Minibinder variants against a Micromonospora protein

The target is a polyketide cyclase/dehydrase/lipid transport protein from Micromonospora.

Target sequence: MEVRGRWWNGSWGRMARRDIWLLSDGRLWKVRGRHGGDGGLQVSYDFTDEGSARKMVDRMMKTSAGTWRDLTEAVQQEANRRRAH

Starting binder: MEILKLVDAFYVPFKYGFDEHAVIESILRRMGASTATLDFDGNKVNRYNFKVRIGDKLYRVIVTDVKKKGANVKVYEILGQ

The predicted pose of the binder on its target:
Amino acid sequence: MEVRGRWWNGSWGRMARRDIWLLSDGRLWKVRGRHGGDGGLQVSYDFTDEGSARKMVDRMMKTSAGTWRDLTEAVQQEANRRRAH
Amino acid sequence: MEILKLVDAFYVPFKYGFDEHAVIESILRRMGASTATLDFDGNKVNRYNFKVRIGDKLYRVIVTDVKKKGANVKVYEILGQ
């Protein structure tokens, strides 16, 4: 599955940090949330429709504290480098 | 249709109103698990009644008395259909 979106709420630590991934292979859409950084709790939501997945991302952002930062381009560039290697 | 066994019941507080992510995180912490997977039938999110896979088991999660500050949660293990 490819990364179609990647966000971080600008907060640090196990209590405050939230990360969101939007993933797809063109048919399935997955929203992954992680609470507390590396090794933190992860929840995955599966959809068959991009619009529904993006609505879930939006709701997750609205219910979290912090200033959401878009890391999508950086992650996609890193993934492209690894694939080309 | 499902054969259910109640395995947990508790209250989940919310900071910014209802948050199904907070509900699932609470379930994971109480079970000592780190990962949950949900599939919303027909892409329609039902935040009050959903199926979740944790490890190799399936659970039905029912959320009631939903208020901005919190909600009641019941977790049932799905034993069959």
């Amino acid at each position: 599955m490819e990364v179609r979106g990647r966000w971080w709420n600008g907060s640090w630590g196990r209590m405050a940090r939230r990360d969101i991934w939007l993933l797809s292979d063109g048919r399935l859409w997955k929203v992954r949330g992680r609470h507390g950084g590396d090794g933190g709790l992860q929840v995955s939501y599966d959809f068959t429709d991009e619009g529904s997945a993006r609505k879930m991302v939006d709701r997750m952002m609205k219910t979290s504290a912090g200033t959401w930062r878009d890391l999508t381009e950086a992650v996609q560039q890193e993934a492209n480098r690894r694939r080309a290697h | 249709m499902e054969i259910l066994k109640l395995v947990d019941a508790f209250y989940v507080p919310f900071k910014y109103g209802f948050d199904e992510h907070a509900v699932i995180e609470s379930i994971l912490r109480r079970m000592g698990a780190s990962t949950a997977t949900l599939d919303f039938d027909g892409n329609k999110v039902n935040r009050y009644n959903f199926k979740v896979r944790i490890g190799d088991k399936l659970y039905r999660v029912i959320v009631t008395d939903v208020k901005k500050k919190g909600a009641n949660v019941k977790v049932y293990e799905i034993l069959g259909q």

All structures and binding effects here are model predictions, and experiments might show otherwise.

Problem: What does H21F/N43E do to the starting binder, which is the first working design?

Solution: Predicted binding is reduced. Binder His21, in the first helix, hydrogen-bonds to target Tyr45, and binder Asn43, in a loop, to target Thr48. Phenylalanine lacks histidine's hydrogen-bonding groups, but the mutant cannot be placed reliably on the target, so the cause is uncertain.

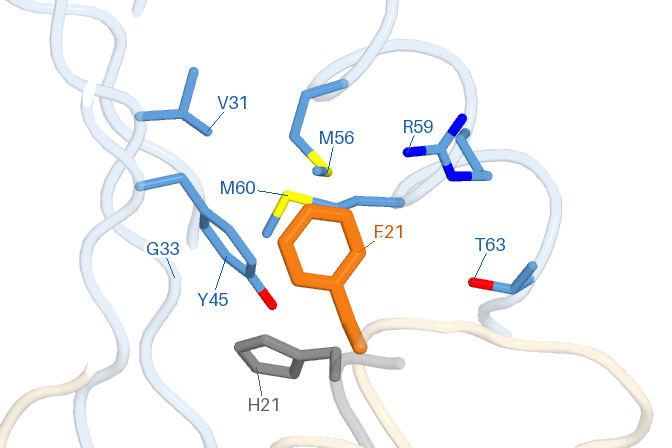
H21F, laid onto the earlier pose near target Tyr45, Met60 and Thr63, with the old side chain gray, the new one orange and target residues blue. Throughout, dashed lines are the polar contacts of just the one model drawn; a bond that most other predictions lack is treated as absent in the text.

Problem: How does E25D/S34K/L38R fare?

Solution: It underperforms in silico and has no dependable bound structure. The swaps shorten binder Glu25, which hydrogen-bonds to target His35, and add charges at loop position 34 and strand position 38. Binder Leu38 rests against target Tyr45, where arginine may be a poor fit.

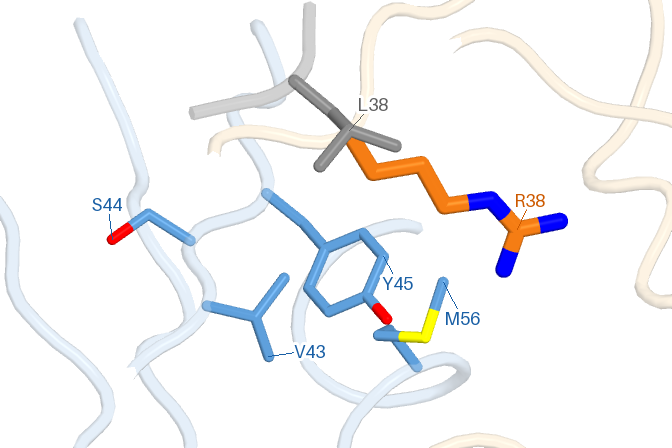
L38R beside target Val43, Ser44 and Tyr45.

Problem: What happens with Y16R/L38R/F40Y?

Solution: It comes out behind in the prediction, with its placement unresolved. In the binder's loops, Tyr16 originally lies along target residues 63 to 65, and Phe40 meets target Tyr45, Phe47 and Met56. L38R is shared with the previous mutant, making it a suspect, though neither mutant isolates it.

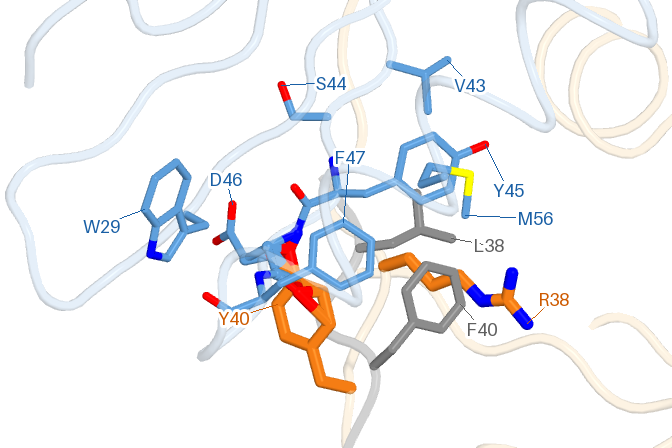
F40Y and L38R near target Tyr45, Phe47 and Met56.

Problem: What is the effect of S34K/R47L?

Solution: Predicted binding is much stronger, and this becomes the working design. Binder Arg47 holds a positive charge close to target Arg59; leucine keeps this loop contact without the repulsion. Binder Lys34 retains serine's backbone hydrogen bond to target Gln42, while also reaching the target's Leu41 and Gly39 backbone. Either swap, or both, could explain the gain.

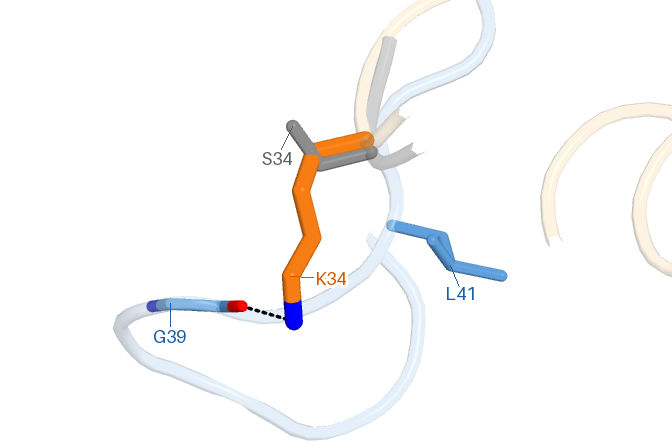
S34K with target Gly39 and Leu41.

Problem: How does F18Y/I24R/L47I compare with the new working design?

Solution: The predicted effect is negative. In the binder's helix, Arg24 trades isoleucine's nonpolar contact with target Val43 for packing and a hydrogen bond with target Tyr45. Binder Ile47 only grazes target Arg59, and binder Tyr18 finds no steady partner. The lost packing may outweigh the new bond.

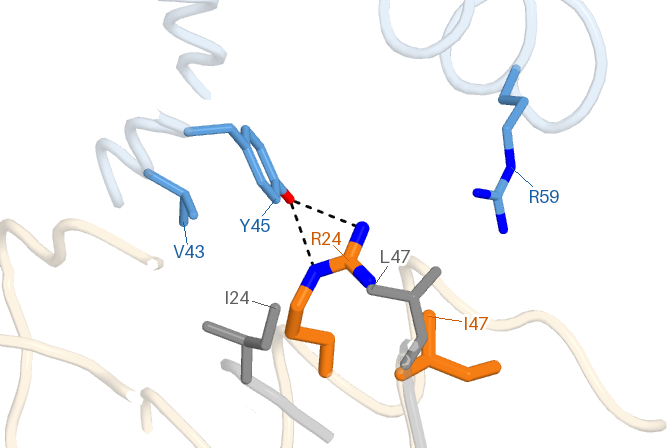
I24R and L47I with target Val43, Tyr45 and Arg59.

Problem: What does D39T do on its own?

Solution: Predicted binding is improved, and the swap is kept. Asp39, on the binder's second strand, sits near the similarly negative target Asp46. Neutral threonine makes little contact there, so relief of repulsion is the likely benefit, perhaps helped by its preference for strands. Binder Asn43 also regains contact with target Phe47 and Thr48.

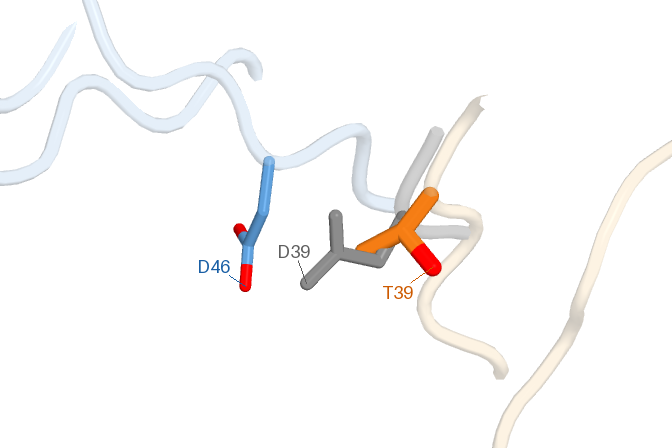
D39T next to target Asp46.

Problem: Where does T35I/F40Y land?

Solution: It falls far behind in the prediction. Binder position 35 only brushes target Gln42 with either side chain. Binder Tyr40 still meets target Tyr45 and Phe47 and adds a backbone hydrogen bond to target Asp46. These contacts do not explain the drop, although burying a hydroxyl could be costly.

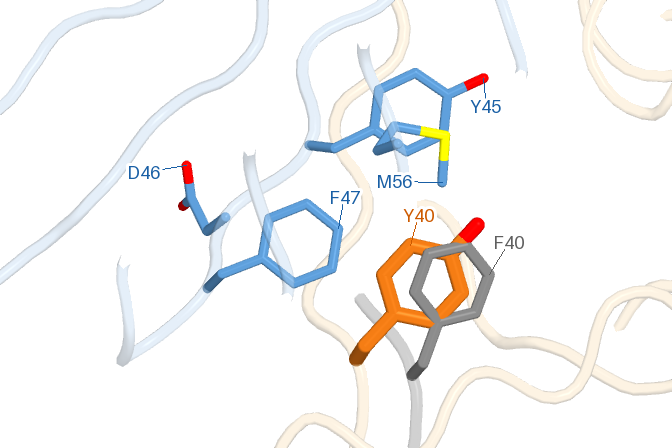
F40Y among target Tyr45, Asp46, Phe47 and Met56.

Problem: What follows from E20I alone?

Solution: Predicted binding is much weaker. Glu20, in the binder's helix, forms a salt bridge with target Arg59. Isoleucine cannot pair with that charge and offers only a glancing contact with target Tyr45, which suggests that the salt bridge matters a great deal.

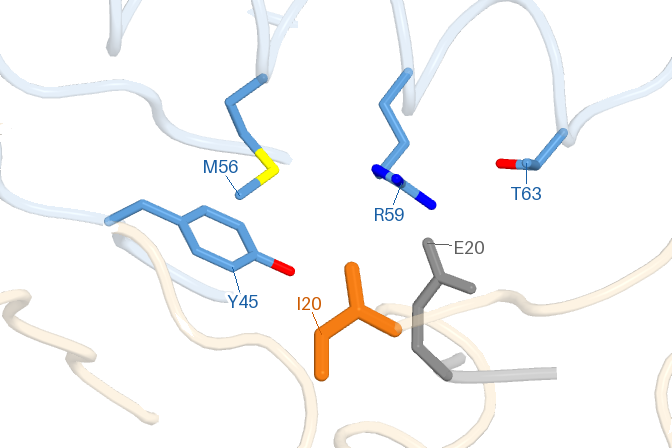
E20I near target Tyr45, Met56 and Arg59.

Problem: How does K34L/T37Q/T39R perform?

Solution: It underperforms in silico. Binder Leu34 keeps the backbone bond to target Gln42 but loses lysine's contacts with target Gly39 and Leu41. On the binder's strand, Gln37 gives up threonine's packing against target Ser44 and Asp46, and Arg39 forms no salt bridge with target Asp46. A nearby opposite charge does not guarantee a pairing.

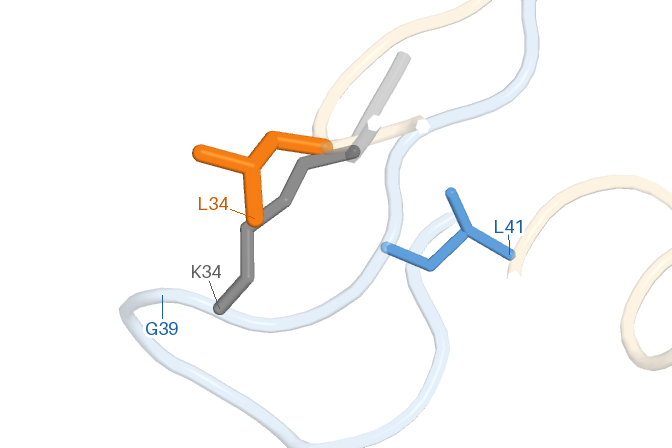
K34L with target Gly39 and Leu41.

Problem: What about K34M/F40I?

Solution: The predicted effect is strongly negative. Binder Met34 lies against target Gly40 and Leu41 but lacks the hydrogen bond to target Gly39. Binder Ile40 keeps contact with target Phe47 and loses target Tyr45. Removing either the amine or the aromatic ring may be responsible.

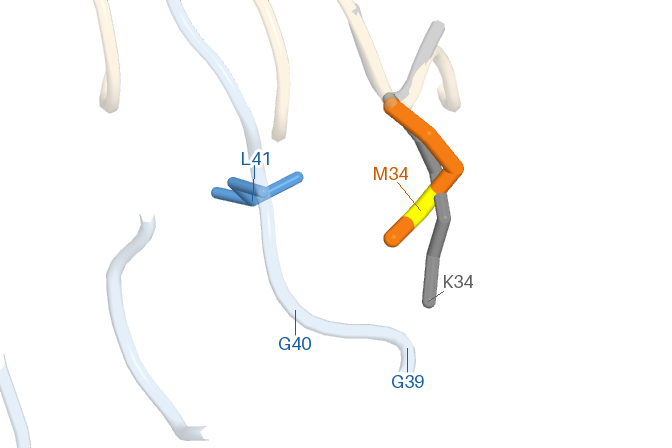
K34M beside target Gly39, Gly40 and Leu41.

Problem: What does A36G/F40N change?

Solution: Predicted binding is greatly reduced. Binder Gly36 preserves the backbone bonds to target Gln42 and Ser44, though glycine tends to loosen a strand. Binder Asn40 hydrogen-bonds to the backbone of target Asp46 but leaves the target's Tyr45 and Phe47 rings, probably a poor exchange.

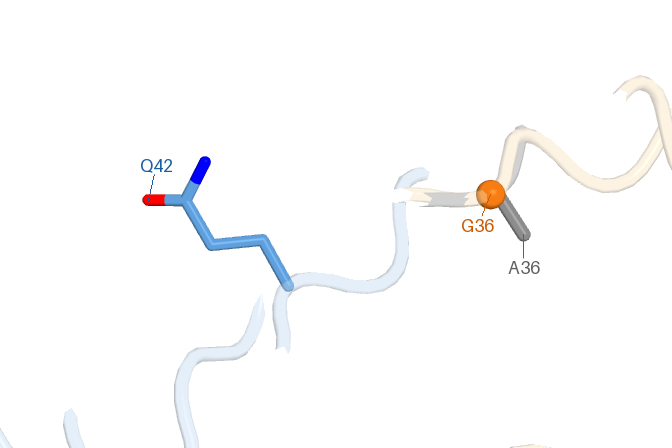
A36G opposite target Gln42.

Problem: How does the binder respond to H21L/L28Y/F40W?

Solution: It underperforms by a wide margin in silico, and no trustworthy complex emerges. The swaps remove the hydrogen bond from binder His21 to target Thr63 and enlarge side chains facing target Leu41 and Phe47. Crowding is plausible, but cannot be confirmed without a reliable structure.

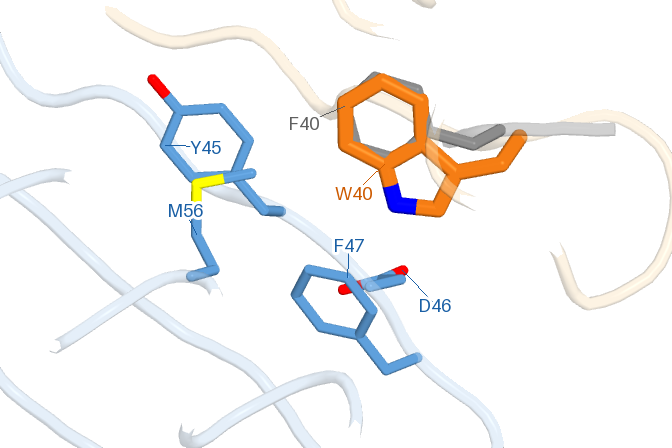
F40W with target Tyr45, Phe47 and Met56.

Problem: What results from E20Y/F40I?

Solution: Predicted binding is far weaker. Binder Tyr20 spreads across target Tyr45, Met56 and Arg59 but forfeits the salt bridge, while binder Ile40 again loses target Tyr45. The added packing apparently cannot make up for these losses.

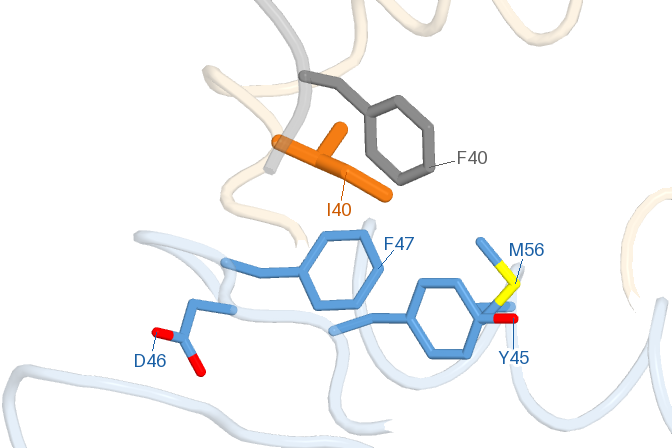
F40I near target Tyr45, Phe47 and Met56.

Problem: How does Y11R/N43D compare?

Solution: Predicted binding is essentially unchanged, and the working design stays as it is. Binder position 11, on the first strand, has no lasting target contact either way. Binder Asp43 keeps asparagine's contacts with target Phe47 and the Thr48 backbone. Its extra hydrogen bond to that threonine may be offset by repulsion from target Asp49.

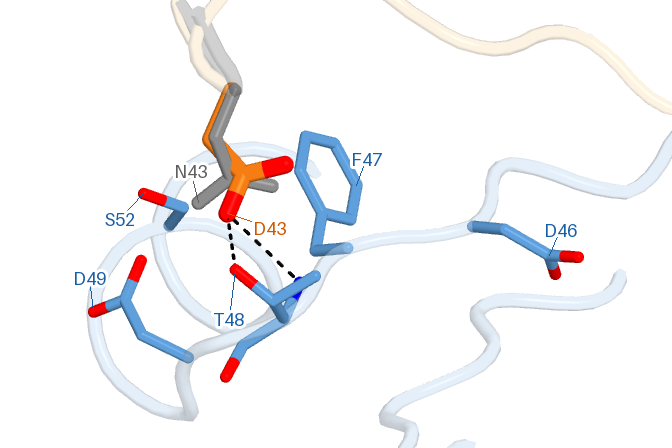
N43D among target Phe47, Thr48, Asp49 and Ser52.

Problem: What is the effect of I24V/L28I/L38V?

Solution: The mutant comes out ahead in the prediction and becomes the working design. In the binder's helix, Val24 touches target Tyr45 as well as Val43, and Ile28 sits more firmly against target Leu41. Binder Val38 preserves the strand pairing and the contact with target Tyr45. These compact, branched side chains may let the helix settle better, as binder Glu20 also gains packing against target Met56 and Arg59. No single swap can be credited.

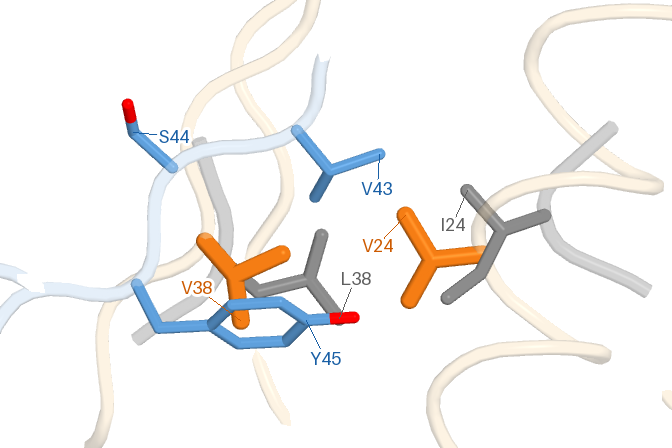
L38V and I24V facing target Val43, Ser44 and Tyr45.

Problem: What happens with Y16M/E25S/A36K?

Solution: Predicted binding is weaker, and the binder shifts on the target. Binder Ser25 loses glutamate's salt bridge to target Arg18 and hydrogen bond to target His35. Binder Lys36 reaches target Gly39 but drops the backbone bond to target Ser44. Wider contact between binder Met16 and target residues 63 to 65 seems not to compensate.

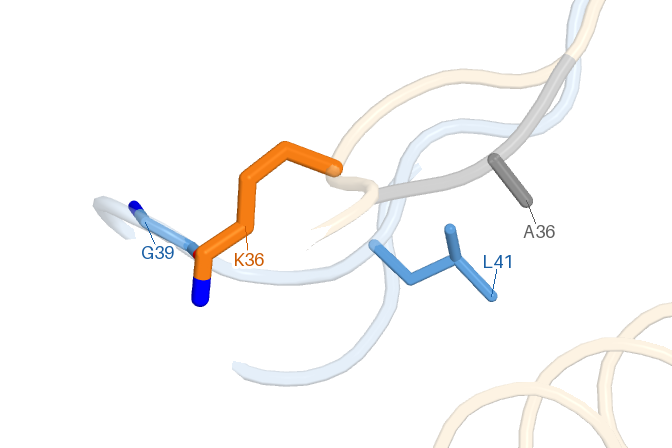
A36K near target Gly39 and Leu41, with the old binder laid onto the new pose.

Problem: How does E20I/H21F/I28L fare?

Solution: It comes out behind in the prediction. Binder Ile20 exchanges the salt bridge to target Arg59 for contact with target Tyr45. Binder Phe21 extends to target residues 33 to 35 but cannot hydrogen-bond to that tyrosine, while binder Leu28 still meets target Leu41. The lost polar pairings are a likely cause.

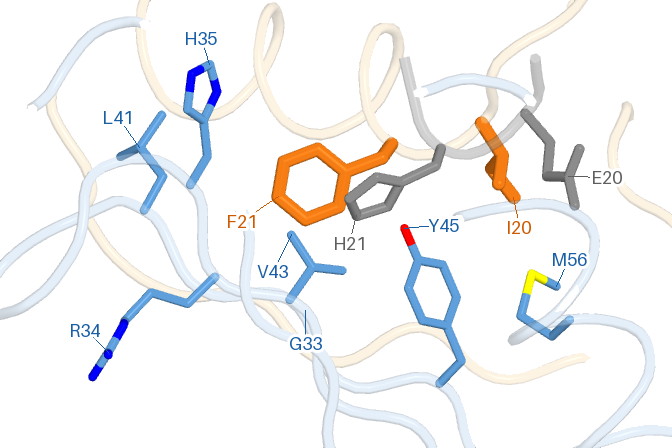
H21F and E20I with target His35, Val43, Tyr45 and Met56.

The best design overall carries I24V/L28I/S34K/L38V/D39T/R47L. It far outperforms the start in silico, and its interface is predicted with confidence.

Final binder: MEILKLVDAFYVPFKYGFDEHAVVESIIRRMGAKTATVTFDGNKVNLYNFKVRIGDKLYRVIVTDVKKKGANVKVYEILGQ

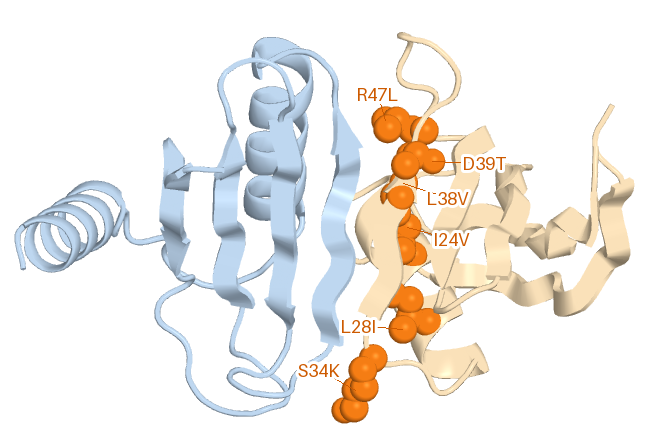
The whole final complex, with the target pale blue, the binder pale orange and side chains that differ from the start as orange spheres.

The predictions favor a binder whose positions 34, 36 and 38 pair, backbone to backbone, with the target strand from Gln42 to Asp46. Beside that pairing, they favor compact hydrophobic residues, with binder Val24, Ile28 and Val38 together covering target Leu41, Val43 and Tyr45. Phenylalanine is preferred at binder position 40, against target Phe47. Every mutant replacing it falls behind, although each also carries other swaps.

Among polar contacts, the clearest preference is for binder Glu20 opposite target Arg59. With less certainty, the predictions support keeping binder His21 for target Tyr45, binder Glu25 for target Arg18 and His35, and lysine at binder position 34. They favor neutral side chains where like charges would meet, as with binder Thr39 by target Asp46 and probably binder Leu47 by target Arg59. They argue against arginine at the hydrophobic positions 24 and 38, and against trading a salt bridge for extra nonpolar contact.